User: How does this starting minibinder sit on its target, large ribosomal subunit protein bL25 from Verrucomicrobiae?

Target: MSQKTNLKAAIRNRTGSGRLNQMRKEGWLPSVMYGLGKENKNLKVDLRTFVDVLAHSTSENILVNLDIEGAGQSLAFLQAVQHHSLTGAPIHADFRAIDENTEIVAHVPLRLEGEPVGVKNGGGVLEHNVHSMEIRCLPNDLPSLLHADVTSLEIGDSLHIGDLKLPSGVVATHAASVVVAHLGKPRVVEIVAVEEKAAPAKGKKK

Starting design: GYAWVWRLDIYRSPDGRPVRDEEFERELREFARRNFPDRQSTVMFPAEYRGRLYFVQLEGVRRYVRVN

Modelled complex:
Amino acid sequence: MSQKTNLKAAIRNRTGSGRLNQMRKEGWLPSVMYGLGKENKNLKVDLRTFVDVLAHSTSENILVNLDIEGAGQSLAFLQAVQHHSLTGAPIHADFRAIDENTEIVAHVPLRLEGEPVGVKNGGGVLEHNVHSMEIRCLPNDLPSLLHADVTSLEIGDSLHIGDLKLPSGVVATHAASVVVAHLGKPRVVEIVAVEEKAAPAKGKKK
Amino acid sequence: GYAWVWRLDIYRSPDGRPVRDEEFERELREFARRNFPDRQSTVMFPAEYRGRLYFVQLEGVRRYVRVN
Repeated sequence: MSQKTNLKAAIRNRTGSGRLNQMRKEGWLPSVMYGLGKENKNLKVDLRTFVDVLAHSTSENILVNLDIEGAGQSLAFLQAVQHHSLTGAPIHADFRAIDENTEIVAHVPLRLEGEPVGVKNGGGVLEHNVHSMEIRCLPNDLPSLLHADVTSLEIGDSLHIGDLKLPSGVVATHAASVVVAHLGKPRVVEIVAVEEKAAPAKGKKK
Repeated sequence: GYAWVWRLDIYRSPDGRPVRDEEFERELREFARRNFPDRQSTVMFPAEYRGRLYFVQLEGVRRYVRVN
């Protein structure tokens, strides 16, 4: 895709008393940018655009083009976001300045794909407790989601990190022997319908 | 901020047709909450509901929730 999310930003003056509160009132999110061997920069970014980026992204691993007033554009990786513990509103963001040759480390969700033969034919239960993988890659190779095909798993089988077919340019940091998913013994889960005793004579919930 | 939600996929056995059933989905979310409270798991299993068999996939996903 030729689209790249631009995020309006400006350098903020740390010595200005009260300006931080004014920036928030004016719709700016206090931020910091660091990386590429440069000194840290205190920034403010457009809050509405920032929230839109988070809300529309399919990934928490976000690359933005910071359009910094008077300083040009900088590619950045969203390193951290602080949210207010009660309201959930963003209160601060960390950006890491990167270029196309900067290796990044990211935690990317892992989605299991396919209906395992051990579930379909044998009635087994597949379960994994690893929802994301730590990977290393260049920015242009950063996936929003990793996939693991579990179709061939049979009862008693496990899928390991080393079994995964990762996208080009992506390297897992975990040991190849780490288990991603295990297909366990047969068990049919009975889901009991919500109690009909409170239902009306016509069979609808009351 | 970010919140965990369950993504549910339900397929009728043995033909594999997708199913949308609001009551069944509600019961599955309750089952998931009781049995997998940390929401960081993917679970795939056969299920029986109202005498019929299904293949069910429960996946915990993180979604961004806007604050007005």

Expert: Its second strand makes backbone hydrogen bonds with target Leu126, His128, Val189 and Ile191. Its helix covers target Ile191, while its first and third strands reach target Glu60, His83 and Arg111. All structures and binding changes here are computed, not measured.

User: Does Tyr2→Arg/Arg66→Ile improve complementarity?

Expert: No, predicted binding is far worse, with no reliable pose. Tyr2 lies against target Glu60 and His83, and Arg66 forms a salt bridge with target Asp52. Isoleucine cannot keep that bridge, but either edit could be responsible.

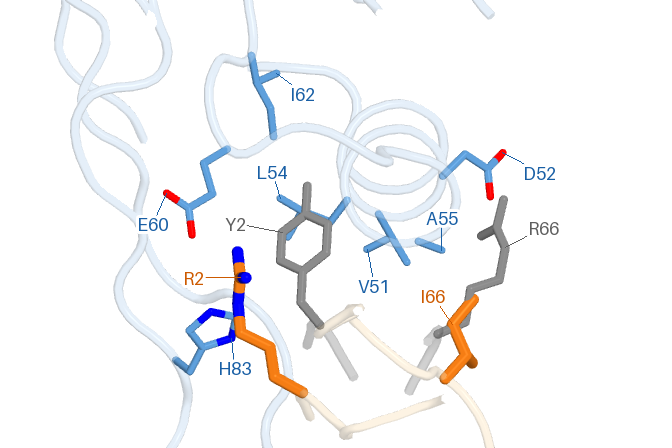
Tyr2→Arg/Arg66→Ile near target Asp52, Glu60 and His83, with old side chains gray, new ones orange and target residues blue. In every panel, a dashed line is a polar contact in that particular model; a bond that most other predictions lack is treated as absent in the text.

User: My colleague thinks Gly1→Ser binds more poorly. Is that true?

Expert: The prediction agrees, by a wide margin, and the mutant has no dependable placement. Gly1 shares a backbone hydrogen bond with target Gly88. A side chain may disturb it, though that hardly explains so large a loss.

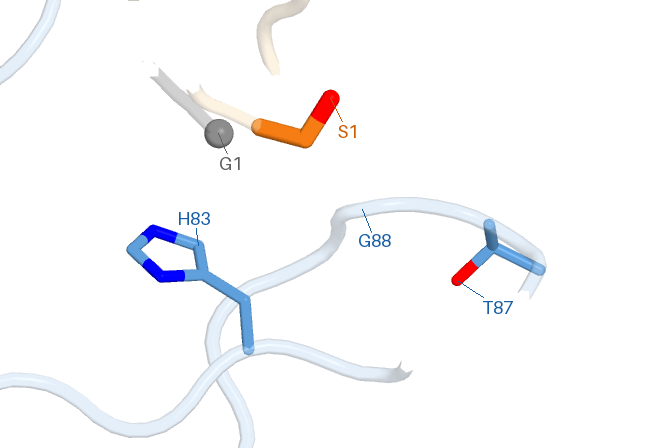
Gly1→Ser beside target His83, Thr87 and Gly88.

User: Is Phe55→Met/Arg62→Leu a help or a liability?

Expert: A severe predicted liability, leaving the pose uncertain. The pair removes a ring resting on target Glu115, Pro116 and Val119, and Arg62's salt bridge to target Glu60. Either loss could matter.

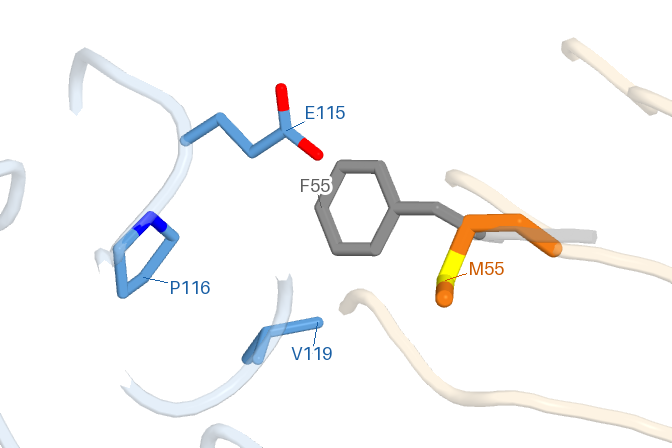
Phe55→Met beside target Glu115, Pro116 and Val119.

User: Does Arg7→Glu/Arg17→Lys make a better fit?

Expert: No, modelled binding falls sharply, and no convincing complex forms. Arg7 is near target Arg111, so reversing its charge looks attractive, and Arg17 has no lasting target contact. The contacts don't explain this result.

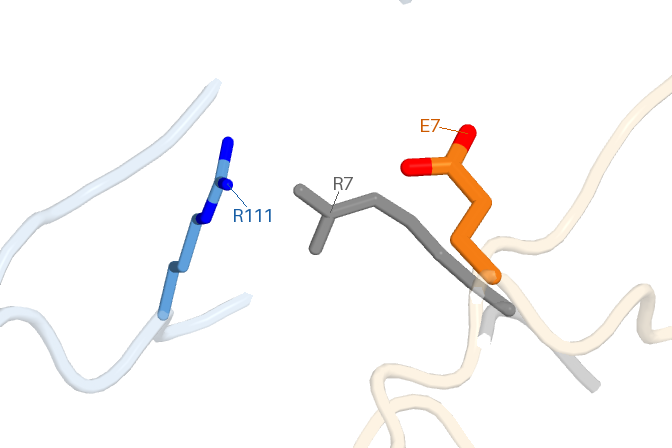
Arg7→Glu beside target Arg111.

User: Is my colleague right that Ala47→Gly weakens binding?

Expert: Yes, greatly, in the prediction, and the pose becomes unreliable. Ala47 only grazes target Val188, Val189 and Ile191, but its neighbours pair with the target's backbone. Flexible glycine probably loosens that strand.

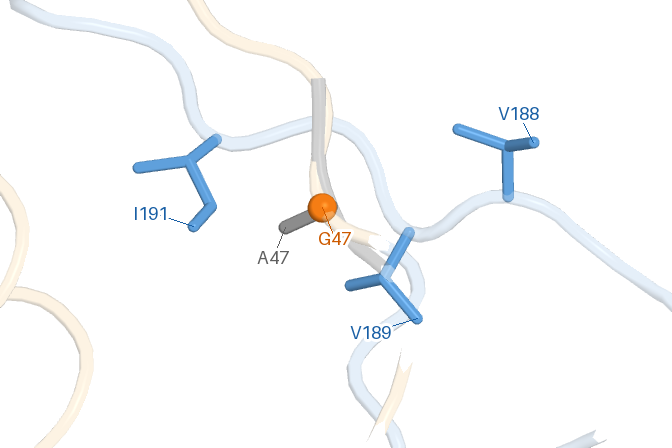
Ala47→Gly beside target Val188, Val189 and Ile191.

User: Does Phe36→Tyr help or hurt?

Expert: It improves predicted binding and becomes the working design. Phe36 merely brushes target Glu127, whereas tyrosine rests against it and forms a hydrogen bond. The hydroxyl, a good partner for a carboxylate, likely explains the gain. Binder Arg7 also settles against target Arg111, while binder Gln40 leaves target His131.

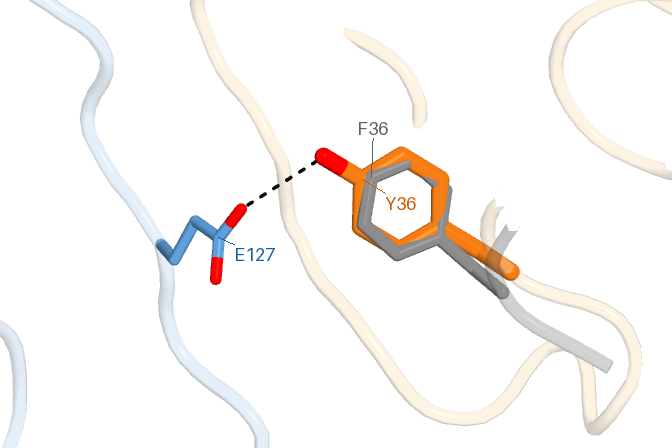
Phe36→Tyr beside target Glu127.

User: Does Pro46→Leu/Tyr64→Phe improve complementarity?

Expert: Yes, computed binding improves, and both edits join the working design. Leu46 keeps proline's contacts with target Gly123 and Val188 and the backbone bond to Val189, and also reaches hydrophobic Val119. Phe64 gives up a hydrogen bond to target His83 but still lies against it, Leu54 and Ala55. Added nonpolar contact is a plausible cause, though neither edit is tested alone.

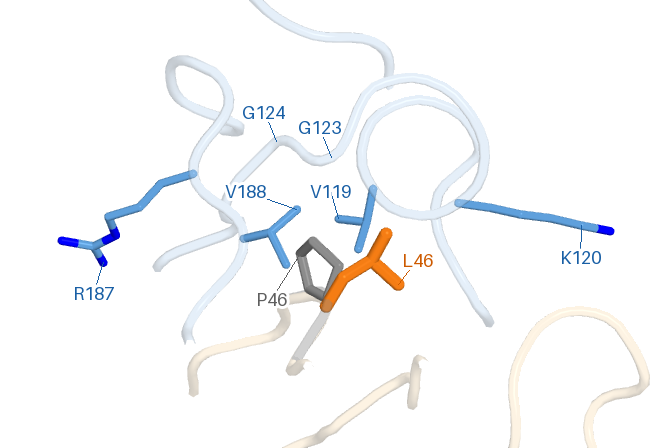
Pro46→Leu among target Val119, Gly123 and Val188.

User: My colleague expects Phe24→Gln/Phe55→Ala to bind more poorly than the working design. Does it?

Expert: Yes, it is predicted to be far weaker, with no trustworthy pose. Phe24 covers target Ile191, and Phe55 covers target Pro116 and Val119. Polar glutamine and tiny alanine probably leave those nonpolar surfaces exposed.

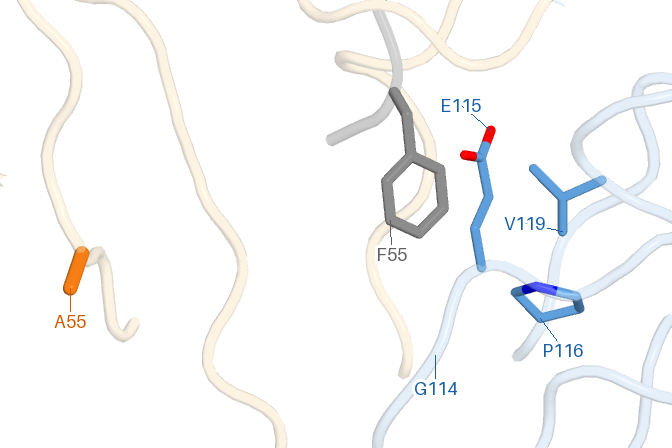
Phe55→Ala, overlaid on the working design's pose, near target Glu115, Pro116 and Val119.

User: Is Glu48→Leu/Gln57→Lys an asset or a liability?

Expert: Neither; predicted binding is about the same, and the working design stays. Leu48 keeps the backbone bonds to target Val189 and Ile191, and Lys57, like glutamine, bonds to the backbone of target Leu112. Those preserved bonds may explain the tolerance, although binder Phe64 slips off target His83.

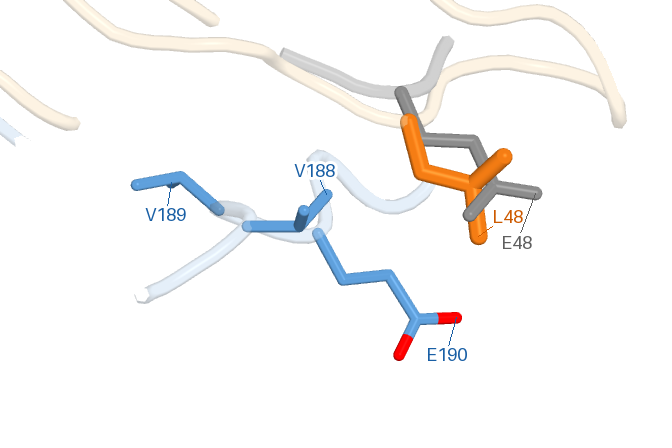
Glu48→Leu beside target Val188, Val189 and Glu190.

User: Does Glu23→Arg/Phe64→His improve the fit?

Expert: No, predicted binding is much worse. Position 23 trades its contact and hydrogen bond with target Val194 for a salt bridge to target Glu196. Smaller, more polar His64 only skims target Leu54 and Ala55, perhaps covering them too poorly. Binder Gly1, Gln57 and Arg66 also lose their bonds to the target.

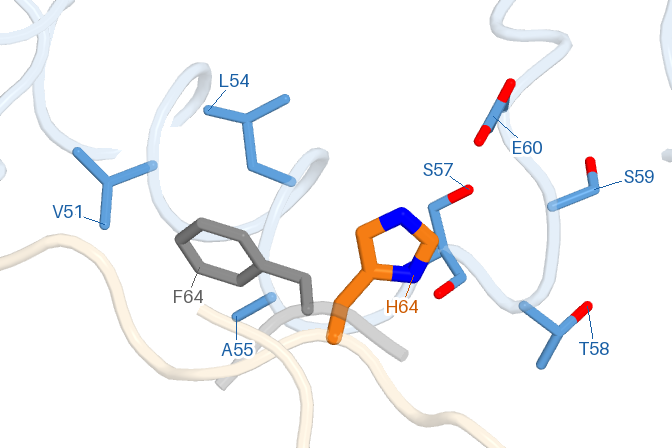
Phe64→His near target Val51, Leu54 and Ala55.

User: Would Pro18→Glu/Glu27→Ala bind more poorly, as my colleague suspects?

Expert: Yes, much more poorly in the model. Position 18 has no persistent target contact either way. Alanine loses Glu27's salt bridge to target Lys197 and most of its contact with target Ile191, and the binder's first strand shifts. Those losses may be responsible, but removing proline could also affect the fold.

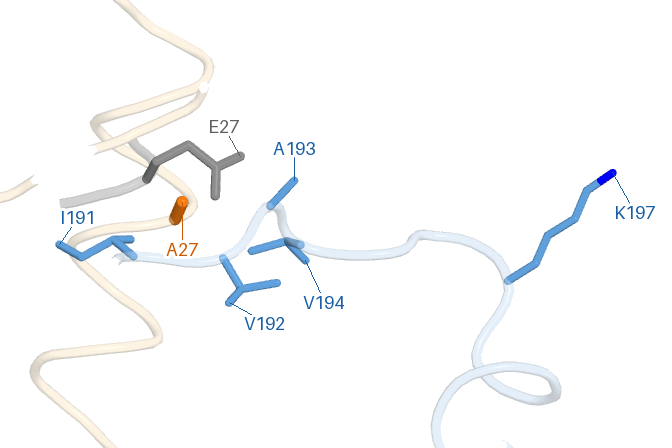
Glu27→Ala near target Ile191, Val194 and Lys197.

User: Does Phe45→Ile/Arg50→Val help binding or harm it?

Expert: It does heavy predicted harm, and the pose is unresolved. Phe45 spans target Val125 and Val189, while Arg50 touches target Ala193 and pairs with Glu195. The replacements may be too short, and valine has no charge.

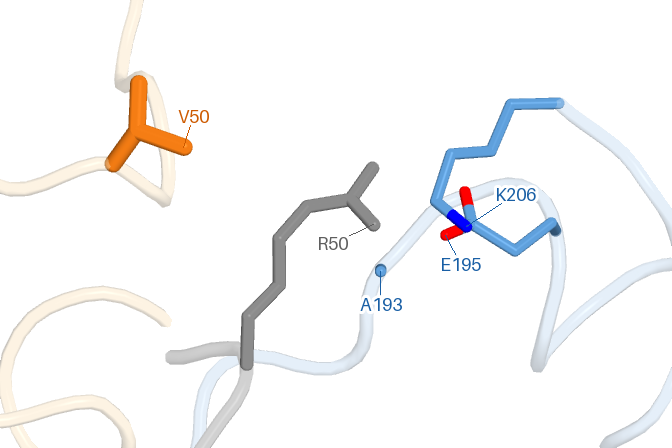
Arg50→Val, overlaid on the working design's pose, near target Ala193 and Glu195.

User: Does Leu46→Lys/Arg50→Tyr complement the target better?

Expert: No, computed binding drops steeply. Lys46 keeps the backbone bond to target Val189 and bonds to the backbone of target Lys120, but leaves Val119, Gly123 and Val188. Tyr50 loses the salt bridge to target Glu195, and the binder's first strand shifts. Losing both nonpolar contact and a charge pair probably outweighs the new bonds.

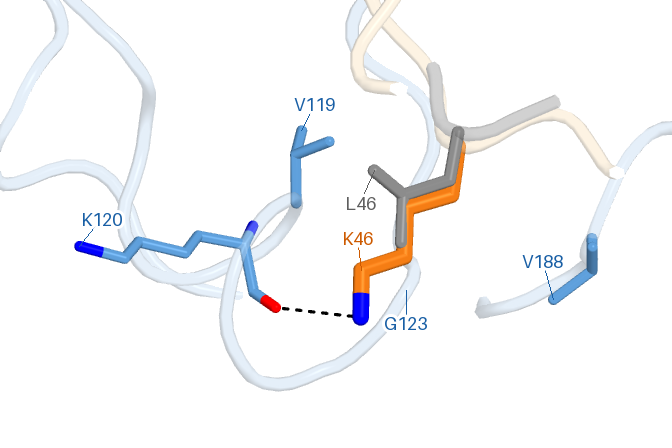
Leu46→Lys among target Val119, Lys120, Gly123 and Val188.

User: My colleague believes Thr42→Lys/Glu48→Met is the weaker binder. True?

Expert: Yes, predicted binding is far weaker. Lys42 touches target Leu112 but loses threonine's contact and backbone bond with target His128. Met48 keeps its backbone bonds and gains contact with target Glu190. Broken strand pairing at 42 is the likelier cause, though it isn't isolated and the binder's first strand also loses contacts.

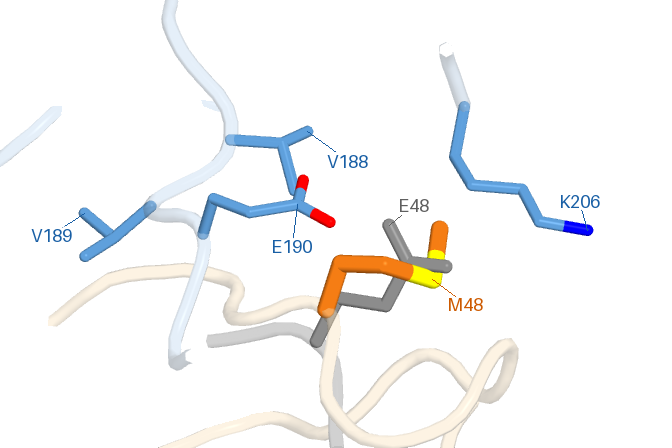
Glu48→Met beside target Val188, Val189 and Glu190.

User: Is Phe55→Tyr a benefit or a liability?

Expert: A liability; predicted binding is worse. The ring keeps target Glu115, Pro116 and Val119 and reaches Lys120, but the hydroxyl gains no hydrogen bond. Binder Gly1 and Gln57 lose their hydrogen bonds, and Glu23 its close fit with target Val194, suggesting that the extra bulk nudges the binder out of place.

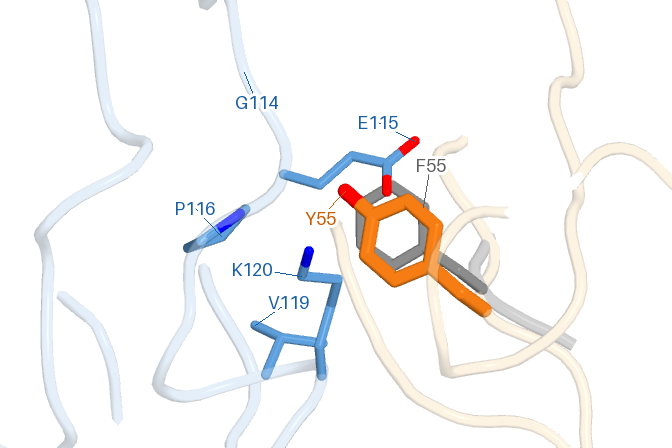
Phe55→Tyr among target Glu115, Pro116, Val119 and Lys120.

User: Does Gln40→Met/Ala47→Gly improve complementarity?

Expert: No, modelled binding is far worse, without a credible pose. Gln40 only lightly meets target His128 and His131. Glycine at 47 is similarly damaging alone, so it could account for the loss.

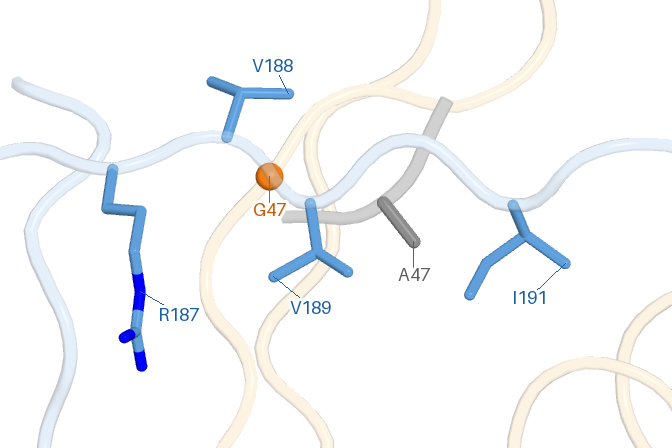
Ala47→Gly, overlaid on the working design's pose, near target Val188, Val189 and Ile191.

User: Which design comes out best?

Expert: The one carrying Phe36→Tyr/Pro46→Leu/Tyr64→Phe, which has a confident modelled interface and far better predicted binding than the start.

Final design: GYAWVWRLDIYRSPDGRPVRDEEFERELREFARRNYPDRQSTVMFLAEYRGRLYFVQLEGVRRFVRVN

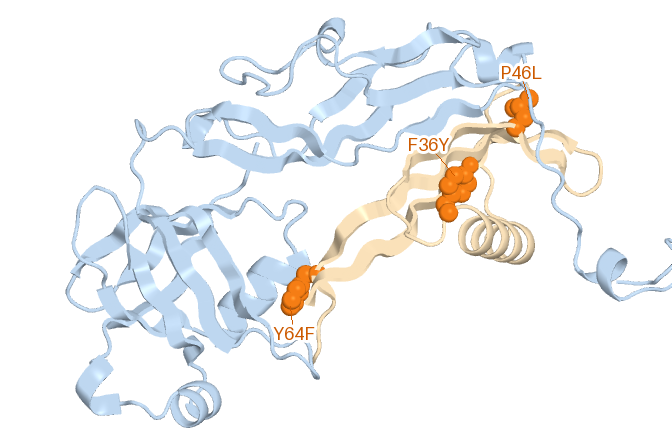
The final complex, with the target pale blue, the binder pale orange and side chains that differ from the start as orange spheres.

User: What does this target want from a binder?

Expert: The predictions favor a firm strand, with binder positions 42, 44, 46 and 48 bonded to the backbone of target His128, Leu126, Val189 and Ile191. Around it they favor nonpolar side chains: binder Phe24, Leu28 and Phe31 over target Ile191, Met44 against target Leu112, Phe45 against target Val125, Leu46 and Phe55 against target Val119, and Phe64 against target Leu54 and Ala55.

At the edges, they favor a hydrogen bond donor at binder 36 for target Glu127, and keeping the salt bridges of binder Glu27, Arg50, Glu59, Arg62 and Arg66, although none is tested alone. Binder 48 and 57 appear more tolerant.

Single edits argue against glycine at binder 47, serine at 1 and tyrosine at 55. Paired edits suggest avoiding smaller or more polar side chains on the hydrophobic patches, even when a new polar bond comes in exchange.